A binder for this site on a DUF6957 domain-containing protein from Gammaproteobacteria has a mixed surface to cover. The target's N-terminal helix presents aliphatic and aromatic side chains right beside acidic ones, so a partner must bury nonpolar surface while leaving the carboxylates paired or solvated. All structures and binding effects here are computed estimates, untested by experiment.

Target sequence: MNAIESATDLLYSDGEPIQGADLTLEDAKKLATSHPGYKPFRIVRDWIWADLDVGEKIAADLKHQGLQPVMVYAHEVVFDSTHRFAPGNWVRTTPLLGFTSPGIFETTNTVYILLGTGRRKTTSLNAIMSIC

Starting minibinder, 76 residues: MTPRERNDARSVARLLFDAGEEGYDVERVADRLLRHISSPRVRRVILGMREAFRRGIPIPFDEDAIDHYIDVYLNQ

Predicted complex (target, then binder):
């Protein structure tokens, strides 16, 4: 399967349902601001949990940085505390640092609150990075 | 048009254009997209690009041309 077909499937095929946060926007903001650390936060909908099928070297490099081979692509940003992403824009995260119930997806620089039910899929790094 | 629909329209147009540029089967990519996308507006973009590819019509590709192309199809 080529990277274009893989990106098509990542964005639009079915995937295993995975539960995020069942919260209002206001409660999601409270959750994000109560999270320890001084990180900006984003609240997203219609998101995809992408397990990255990477080789042993890449997996080891991520682990050495305390990261997991997981990224999220979200079709909709609902709120961005930095205002860099306007509401309605899509976003792709960097790799996962830690995931905490309910739906707190933390990366090195940003906390993402994943609203509602998402889809879990496996993809290649090339596929997810090809999305523009 | 909703922001989600515009994002999807851009993504599908880019995927179909890249498939054509890399010599992949554009028909197969279009058919995959159509199995999953229900928005009539986004489907219209896919069908329009598939038809242009079938007829050998050059599909312009730069960001302004894609946005203009989407606006033309989605404002019908």
């Amino acid at each position: 399967m080529n990277a274009i077909e893989s990106a098509t499937d990542l964005l639009y095929s079915d995937g295993e349902p995975i539960q995020g946060a069942d919260l209002t926007l206001e409660d999601a903001k409270k959750l994000a601001t109560s999270h320890p650390g001084y990180k900006p936060f984003r609240i997203v909908r219609d998101w995809i949990w992408a397990d990255l099928d990477v080789g042993e070297k890449i997996a080891a490099d991520l682990k050495h940085q305390g990261l997991q081979p997981v990224m999220v692509y979200a079709h909709e940003v609902v709120f961005d505390s930095t205002h860099r992403f306007a509401p309605g824009n899509w976003v792709r995260t960097t790799p996962l640092l830690g995931f905490t119930s309910p739906g707190i997806f933390e990366t090195t620089n940003t906390v993402y609150i994943l609203l509602g039910t998402g889809r879990r899929k496996t993809t290649s790094l090339n596929a997810i990075m090809s999305i523009c | 048009m909703t922001p989600r629909e515009r994002n999807d329209a851009r993504s599908v147009a880019r995927l179909l254009f890249d498939a054509g540029e890399e010599g992949y089967d554009v028909e197969r990519v279009a058919d995959r997209l159509l199995r999953h996308i229900s928005s009539p507006r986004v489907r219209r973009v896919i069908l329009g690009m598939r038809e242009a590819f079938r007829r050998g019509i050059p599909i312009p590709f730069d960001e302004d041309a894609i946005d203009h192309y989407i606006d033309v199809y989605l404002n019908q």

At the start, binder helices 1 and 2 meet the target helix along Ile4, Thr8 and Tyr12, and the beginning of helix 1 reaches target loop residues Asp46, His75 and Gly88. Every mutation is made in the binder and compared with the parent, the best design so far.

Trial 1. Bottom line on A19V: far poorer predicted binding. Binder Ala19 rests against target Ile4, whereas the valine variant has no reliable placement on the target. A β-branched side chain may be too bulky here, and it also suits a helix less well. Alanine stays.

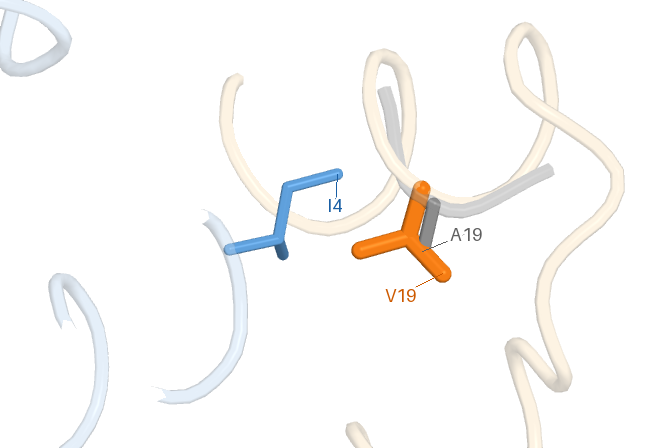
A19V laid onto the parent's pose near target Ile4, with the old side chain gray, the new one orange and the target blue. Here and below, any dashes link polar atoms that lie close in one sampled model; the text counts only contacts that most of the models share.

Trial 2. If the binder is given D8A, it will likely bind much worse. Binder Asp8 lies against target Tyr12 and hydrogen-bonds to it. With alanine the modeled complex becomes uncertain, plausibly because a methyl group cannot make that bond. The parent stands.

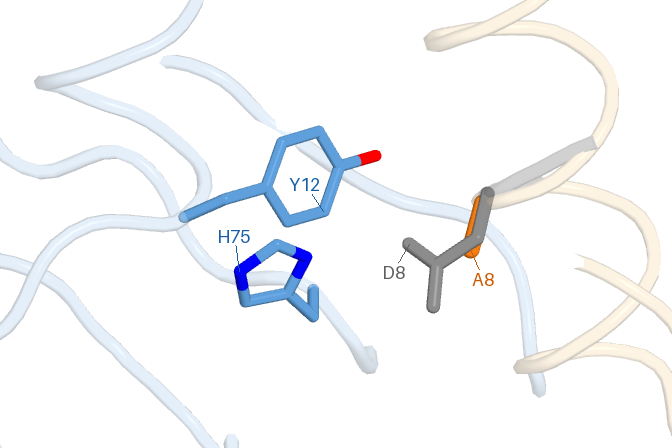
D8A overlaid on the parent's pose, with target Tyr12 and His75.

Trial 3. Computed for P3G: weaker binding. Binder Pro3 touches target Gly88, and the glycine variant finds no well-defined binding mode. Glycine's flexibility may fray the start of helix 1, so the lost contact need not be the cause. Proline is kept.

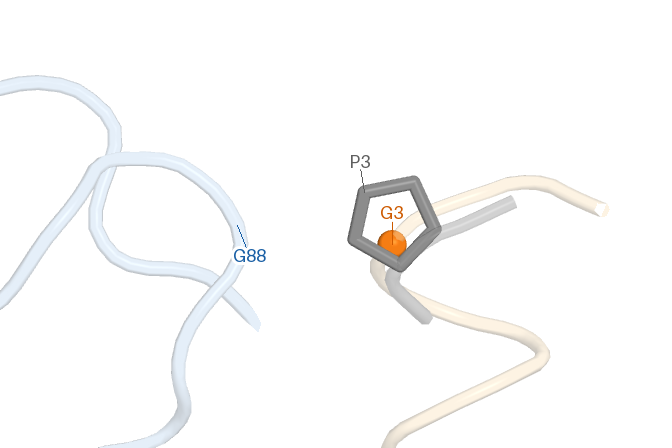
P3G beside target Gly88.

Trial 4. For D8P, the bottom line is much poorer predicted binding, and the parent is unchanged. Again no dependable complex emerges. Like alanine, proline removes the hydrogen-bonding partner of target Tyr12, and without a backbone NH it probably distorts helix 1 as well.

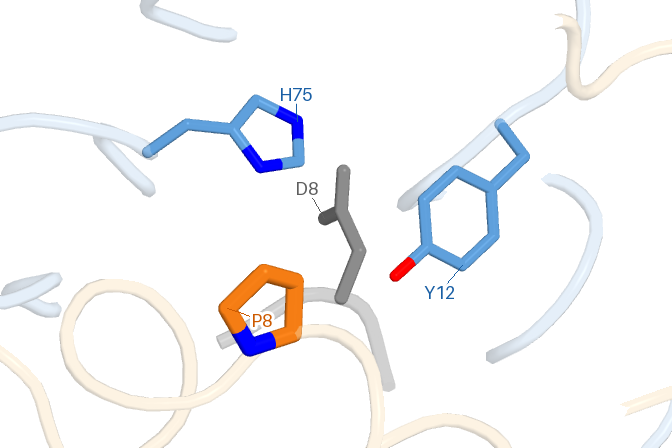
D8P superimposed on the parent's pose, with target Tyr12 and His75.

Trial 5. Given H36Y, the binder is expected to bind better. Binder His36 in helix 2 contacts target Tyr12 and Ser13 and hydrogen-bonds to the Tyr12 backbone. Tyrosine still touches both, extends to target Thr8 and Asp9, and hydrogen-bonds to Asp9 instead. The longer aromatic side chain appears well matched to this mixed surface, offering a ring for packing and a hydroxyl for the acidic residue. This variant becomes the parent.

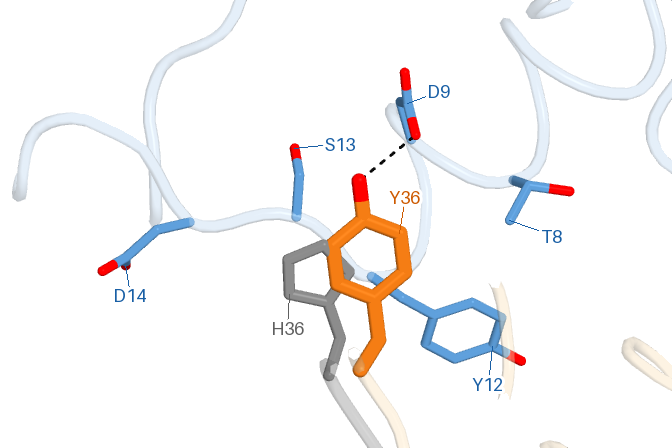
H36Y with target Thr8, Asp9, Tyr12, Ser13 and Asp14.

Trial 6. Computed for R4Y: far weaker binding. Binder Arg4 forms a salt bridge with target Asp46 and leans on target His75. The tyrosine variant cannot be placed with confidence, which suggests that a neutral ring is no substitute for the guanidinium group. Arginine stays.

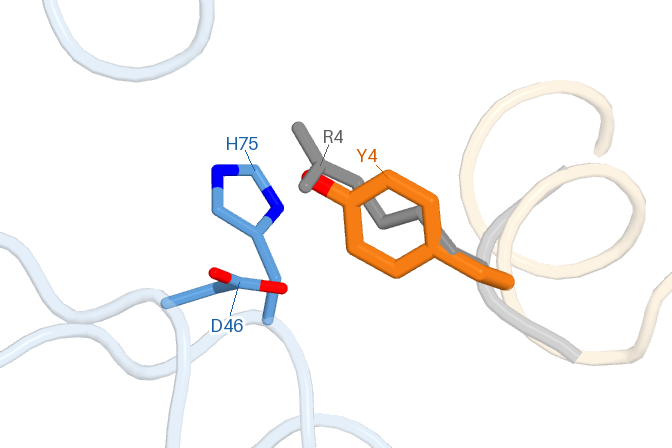
R4Y laid onto the parent's pose, with target Asp46 and His75.

Trial 7. The verdict on V12D is much poorer predicted binding, so it is dropped. Binder Val12 gives target Tyr12 a nonpolar surface to rest on. Aspartate leaves the binding mode unresolved, probably because burying a carboxylate against that ring carries a high desolvation cost.

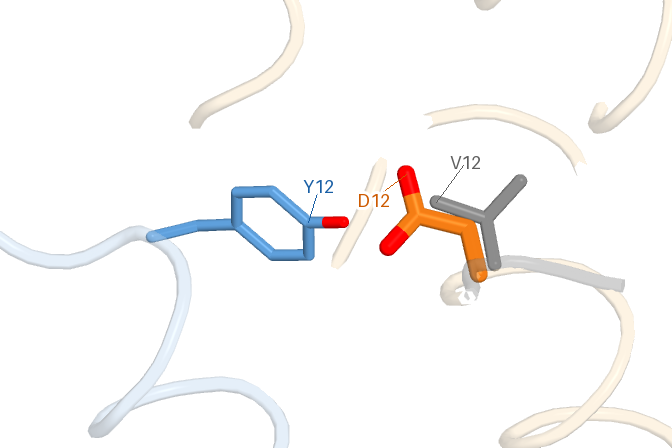
V12D overlaid on the parent's pose beside target Tyr12.

Trial 8. With L15Y, the binder is predicted to bind far worse. In the parent, Leu15 fits against target Ile4 and Thr8, while the variant yields no trustworthy arrangement. A large, rigid ring with a polar tip may not fit between the helices. Leucine is retained.

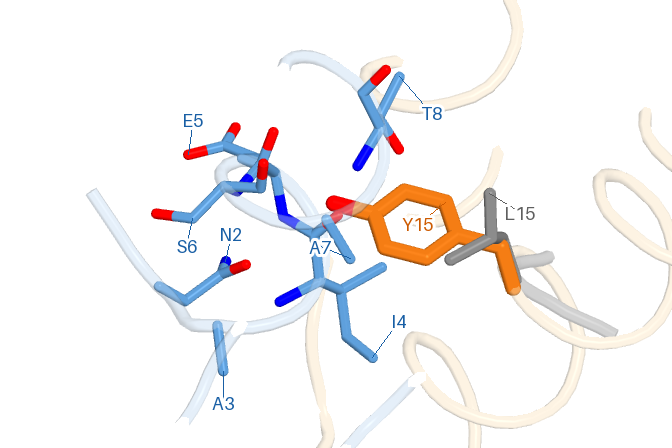
L15Y superimposed on the parent's pose, with target residues Asn2 through Thr8.

Trial 9. Computed for L15I: much weaker binding, leaving the parent in place. Even leucine's isomer fails to give a convincing fit against target Ile4 and Thr8. Together with L15Y, this suggests that the position depends on shape, and that hydrophobicity alone is insufficient.

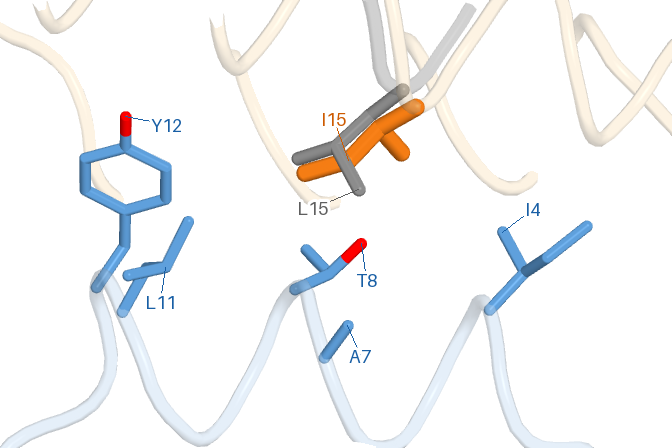
L15I with target Ile4, Ala7, Thr8, Leu11 and Tyr12.

Trial 10. Bottom line on L33F: poorer predicted binding. Phenylalanine contacts target Thr8 and Tyr12 just as leucine does. Elsewhere, binder Leu15 and Arg32 pick up contacts with target Ala7 and Glu5, respectively, but binder Val12 loses target Tyr12. The larger ring seems to shift the packing at a net cost, and the mutation is set aside.

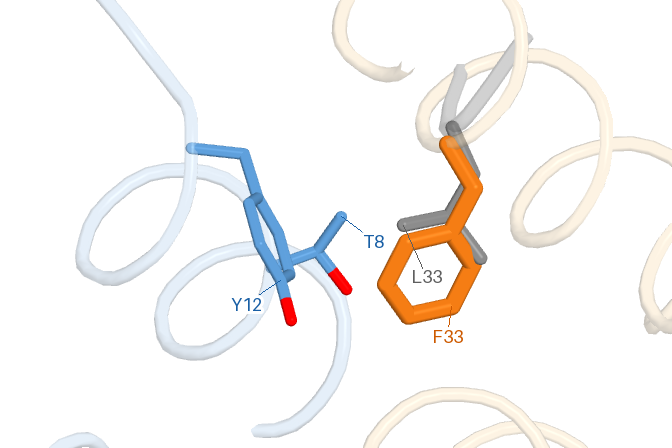
L33F with target Thr8 and Tyr12.

Trial 11. If the binder is given R4K, the prediction is that it binds far worse. Lysine preserves the charge, yet the parent's defined contacts with target Asp46 and His75 give way to an uncertain complex. As tyrosine also fails, the position probably needs arginine's reach and its flat, charged group of hydrogen-bond donors. Arginine remains.

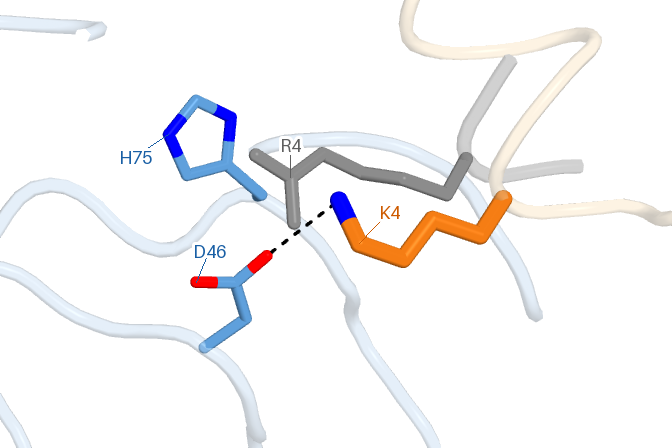
R4K with target Asp46 and His75.

Trial 12. Computed for D18A: tighter binding. Binder Asp18 only grazes target Ile4, whereas alanine settles against it, and binder Arg32 gains packing with target Glu5. Removing a carboxylate from the edge of a hydrophobic patch likely makes that patch easier to bury, and alanine also favors the helix. D18A joins H36Y in the parent.

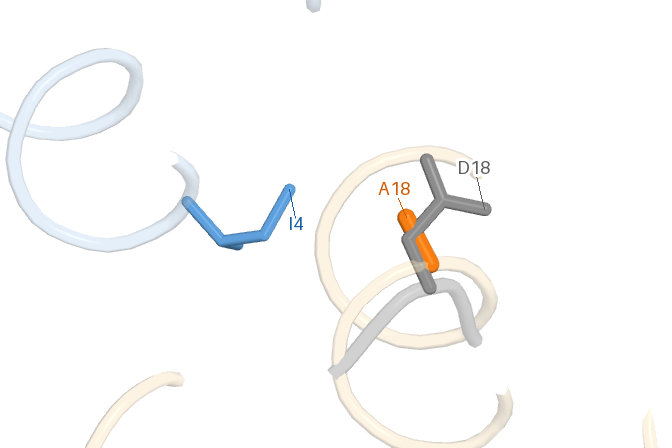
D18A beside target Ile4.

Trial 13. For Y36A, the upshot is far poorer predicted binding. Alanine keeps only the contact with target Tyr12, giving up Thr8, Ser13 and the hydrogen-bonded Asp9. Binder Leu15 and Val29 also leave target Ile4, although binder Glu22 now reaches it, and binder Asn7 loses a hydrogen bond to the target His75 backbone. The tyrosine seems to help seat the whole interface, and it stays.

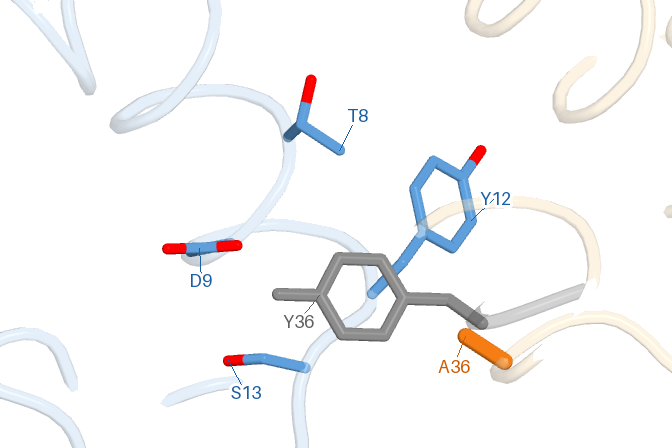
Y36A with target Thr8, Asp9, Tyr12 and Ser13.

Trial 14. Given N7H, the binder is expected to bind better. Binder Asn7 hydrogen-bonds to the backbone of target His75 and Gly88 and touches target Asn89 and Trp90. Histidine hydrogen-bonds to His75 and lies against both His75 and Trp90. Binder Ser11 gains a hydrogen bond to target Tyr12, while binder Pro3 and Arg32 lose target Gly88 and Thr8, respectively. An imidazole may suit these aromatic neighbors because it adds a flat face while remaining polar. N7H is carried forward.

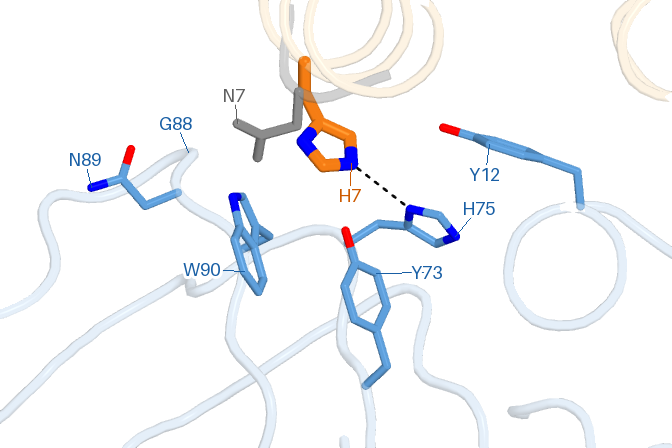
N7H with target Tyr12, Tyr73, His75, Gly88, Asn89 and Trp90.

Trial 15. Computed for P3R: essentially unaltered binding. In this parent Pro3 has no persistent target contact, and arginine merely brushes target Gly88. The position now looks peripheral, so the earlier loss with P3G may reflect glycine itself or the different parent. The parent keeps proline.

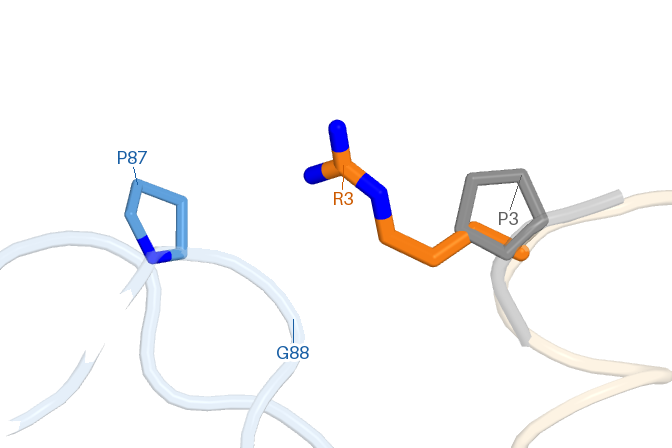
P3R with target Pro87 and Gly88.

Trial 16. Bottom line on R14L: poorer predicted binding. Binder Arg14 lies against Cys132, the last residue of the target chain, which leucine hardly reaches. Length may be what matters, though the loss of positive charge near an acidic target could contribute. The mutation is dropped.

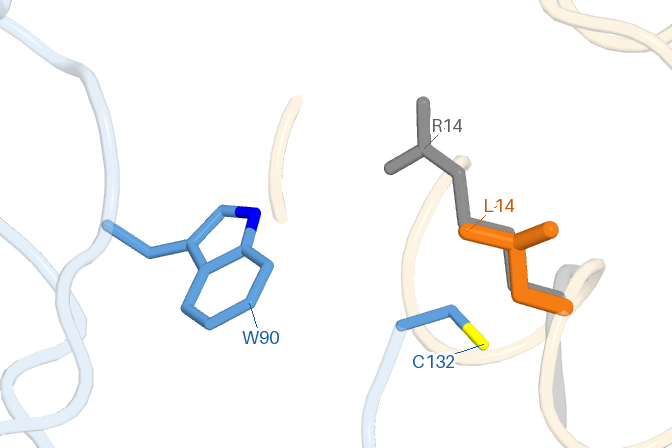
R14L with target Trp90 and Cys132.

Trial 17. With Y36R, the binder is predicted to bind much worse. Arginine contacts target Tyr12, Ser13 and Asp14, but gives up Thr8 and the hydrogen bond to Asp9, and binder Val29 loses target Ile4. Of the four residues seen at binder position 36, only tyrosine engages target Thr8 and Asp9, which probably explains its advantage. The parent stands.

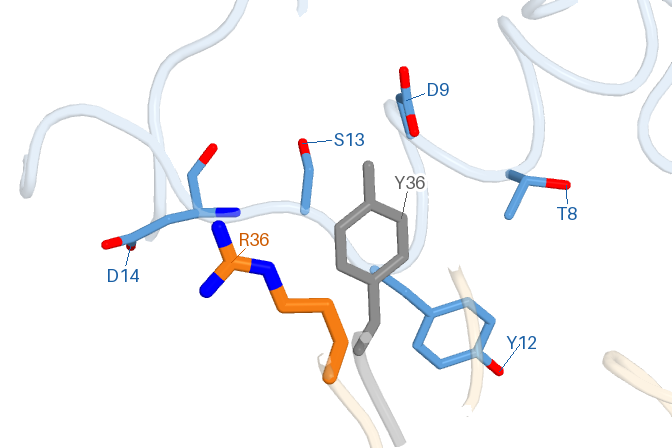
Y36R with target Thr8, Asp9, Tyr12, Ser13 and Asp14.

Trial 18. Computed for M49F: tighter binding. Binder position 49 lies in helix 3, where neither methionine nor phenylalanine makes lasting contact with the target, so direct contacts do not explain the gain. Binder Ala19 does regain its contact with target Ile4, perhaps through altered packing within the binder. M49F is kept.

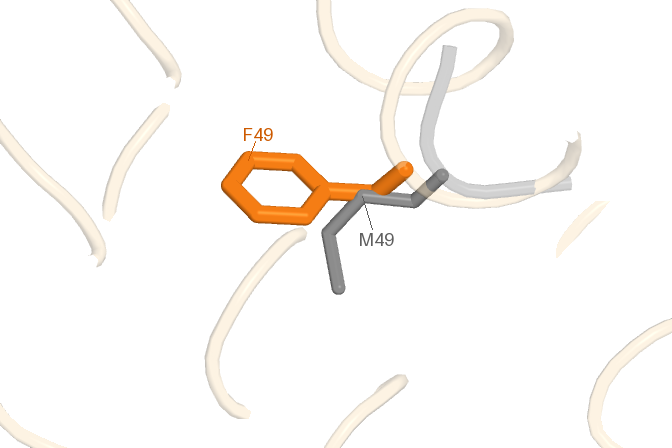
M49F, with no target residue near enough to be drawn.

The best design overall is N7H+D18A+H36Y+M49F, which is predicted to bind far better than the starting design and has a confidently modeled interface.

Final sequence: MTPRERHDARSVARLLFAAGEEGYDVERVADRLLRYISSPRVRRVILGFREAFRRGIPIPFDEDAIDHYIDVYLNQ

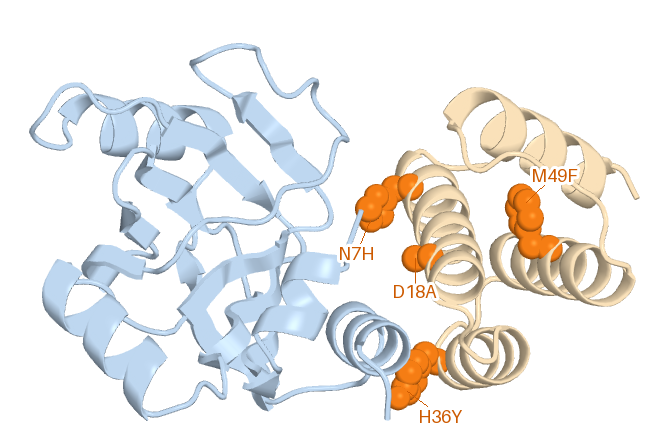
The whole final complex, with the target pale blue, the binder pale orange and the mutated side chains as orange spheres.

The predictions favor a binder that fits closely along target Ile4, Thr8 and Tyr12. Target Ile4 is enclosed by the binder's small Ala18 and Ala19, together with Tyr24 and Val29. Target Thr8 meets binder Leu15 and Leu33, where leucine outperforms each alternative tried. Target Tyr12 takes nonpolar packing from binder Val12, Leu33 and Ile37, and hydrogen bonds from binder Asp8 and Ser11.

Around that center, the models favor side chains that both pack and make polar bonds: binder Tyr36 for target Asp9, binder His7 for target His75 and Trp90, and binder Arg4 for target Asp46. Binder Arg14 reaching target Cys132 is also preferred, as is binder Phe49 away from the interface. Binder Arg28 and Arg32 form salt bridges to the target helix, though neither is varied here. The changes to avoid, by these predictions, are carboxylates at binder positions 12 and 18, extra bulk or β-branching at 15 and 19, phenylalanine at 33, glycine at 3, and loss of the hydrogen-bonding side chains at 8 and 36. Even conservative exchanges such as R4K and L15I carry a large predicted cost, so shape appears to matter here as much as chemical class.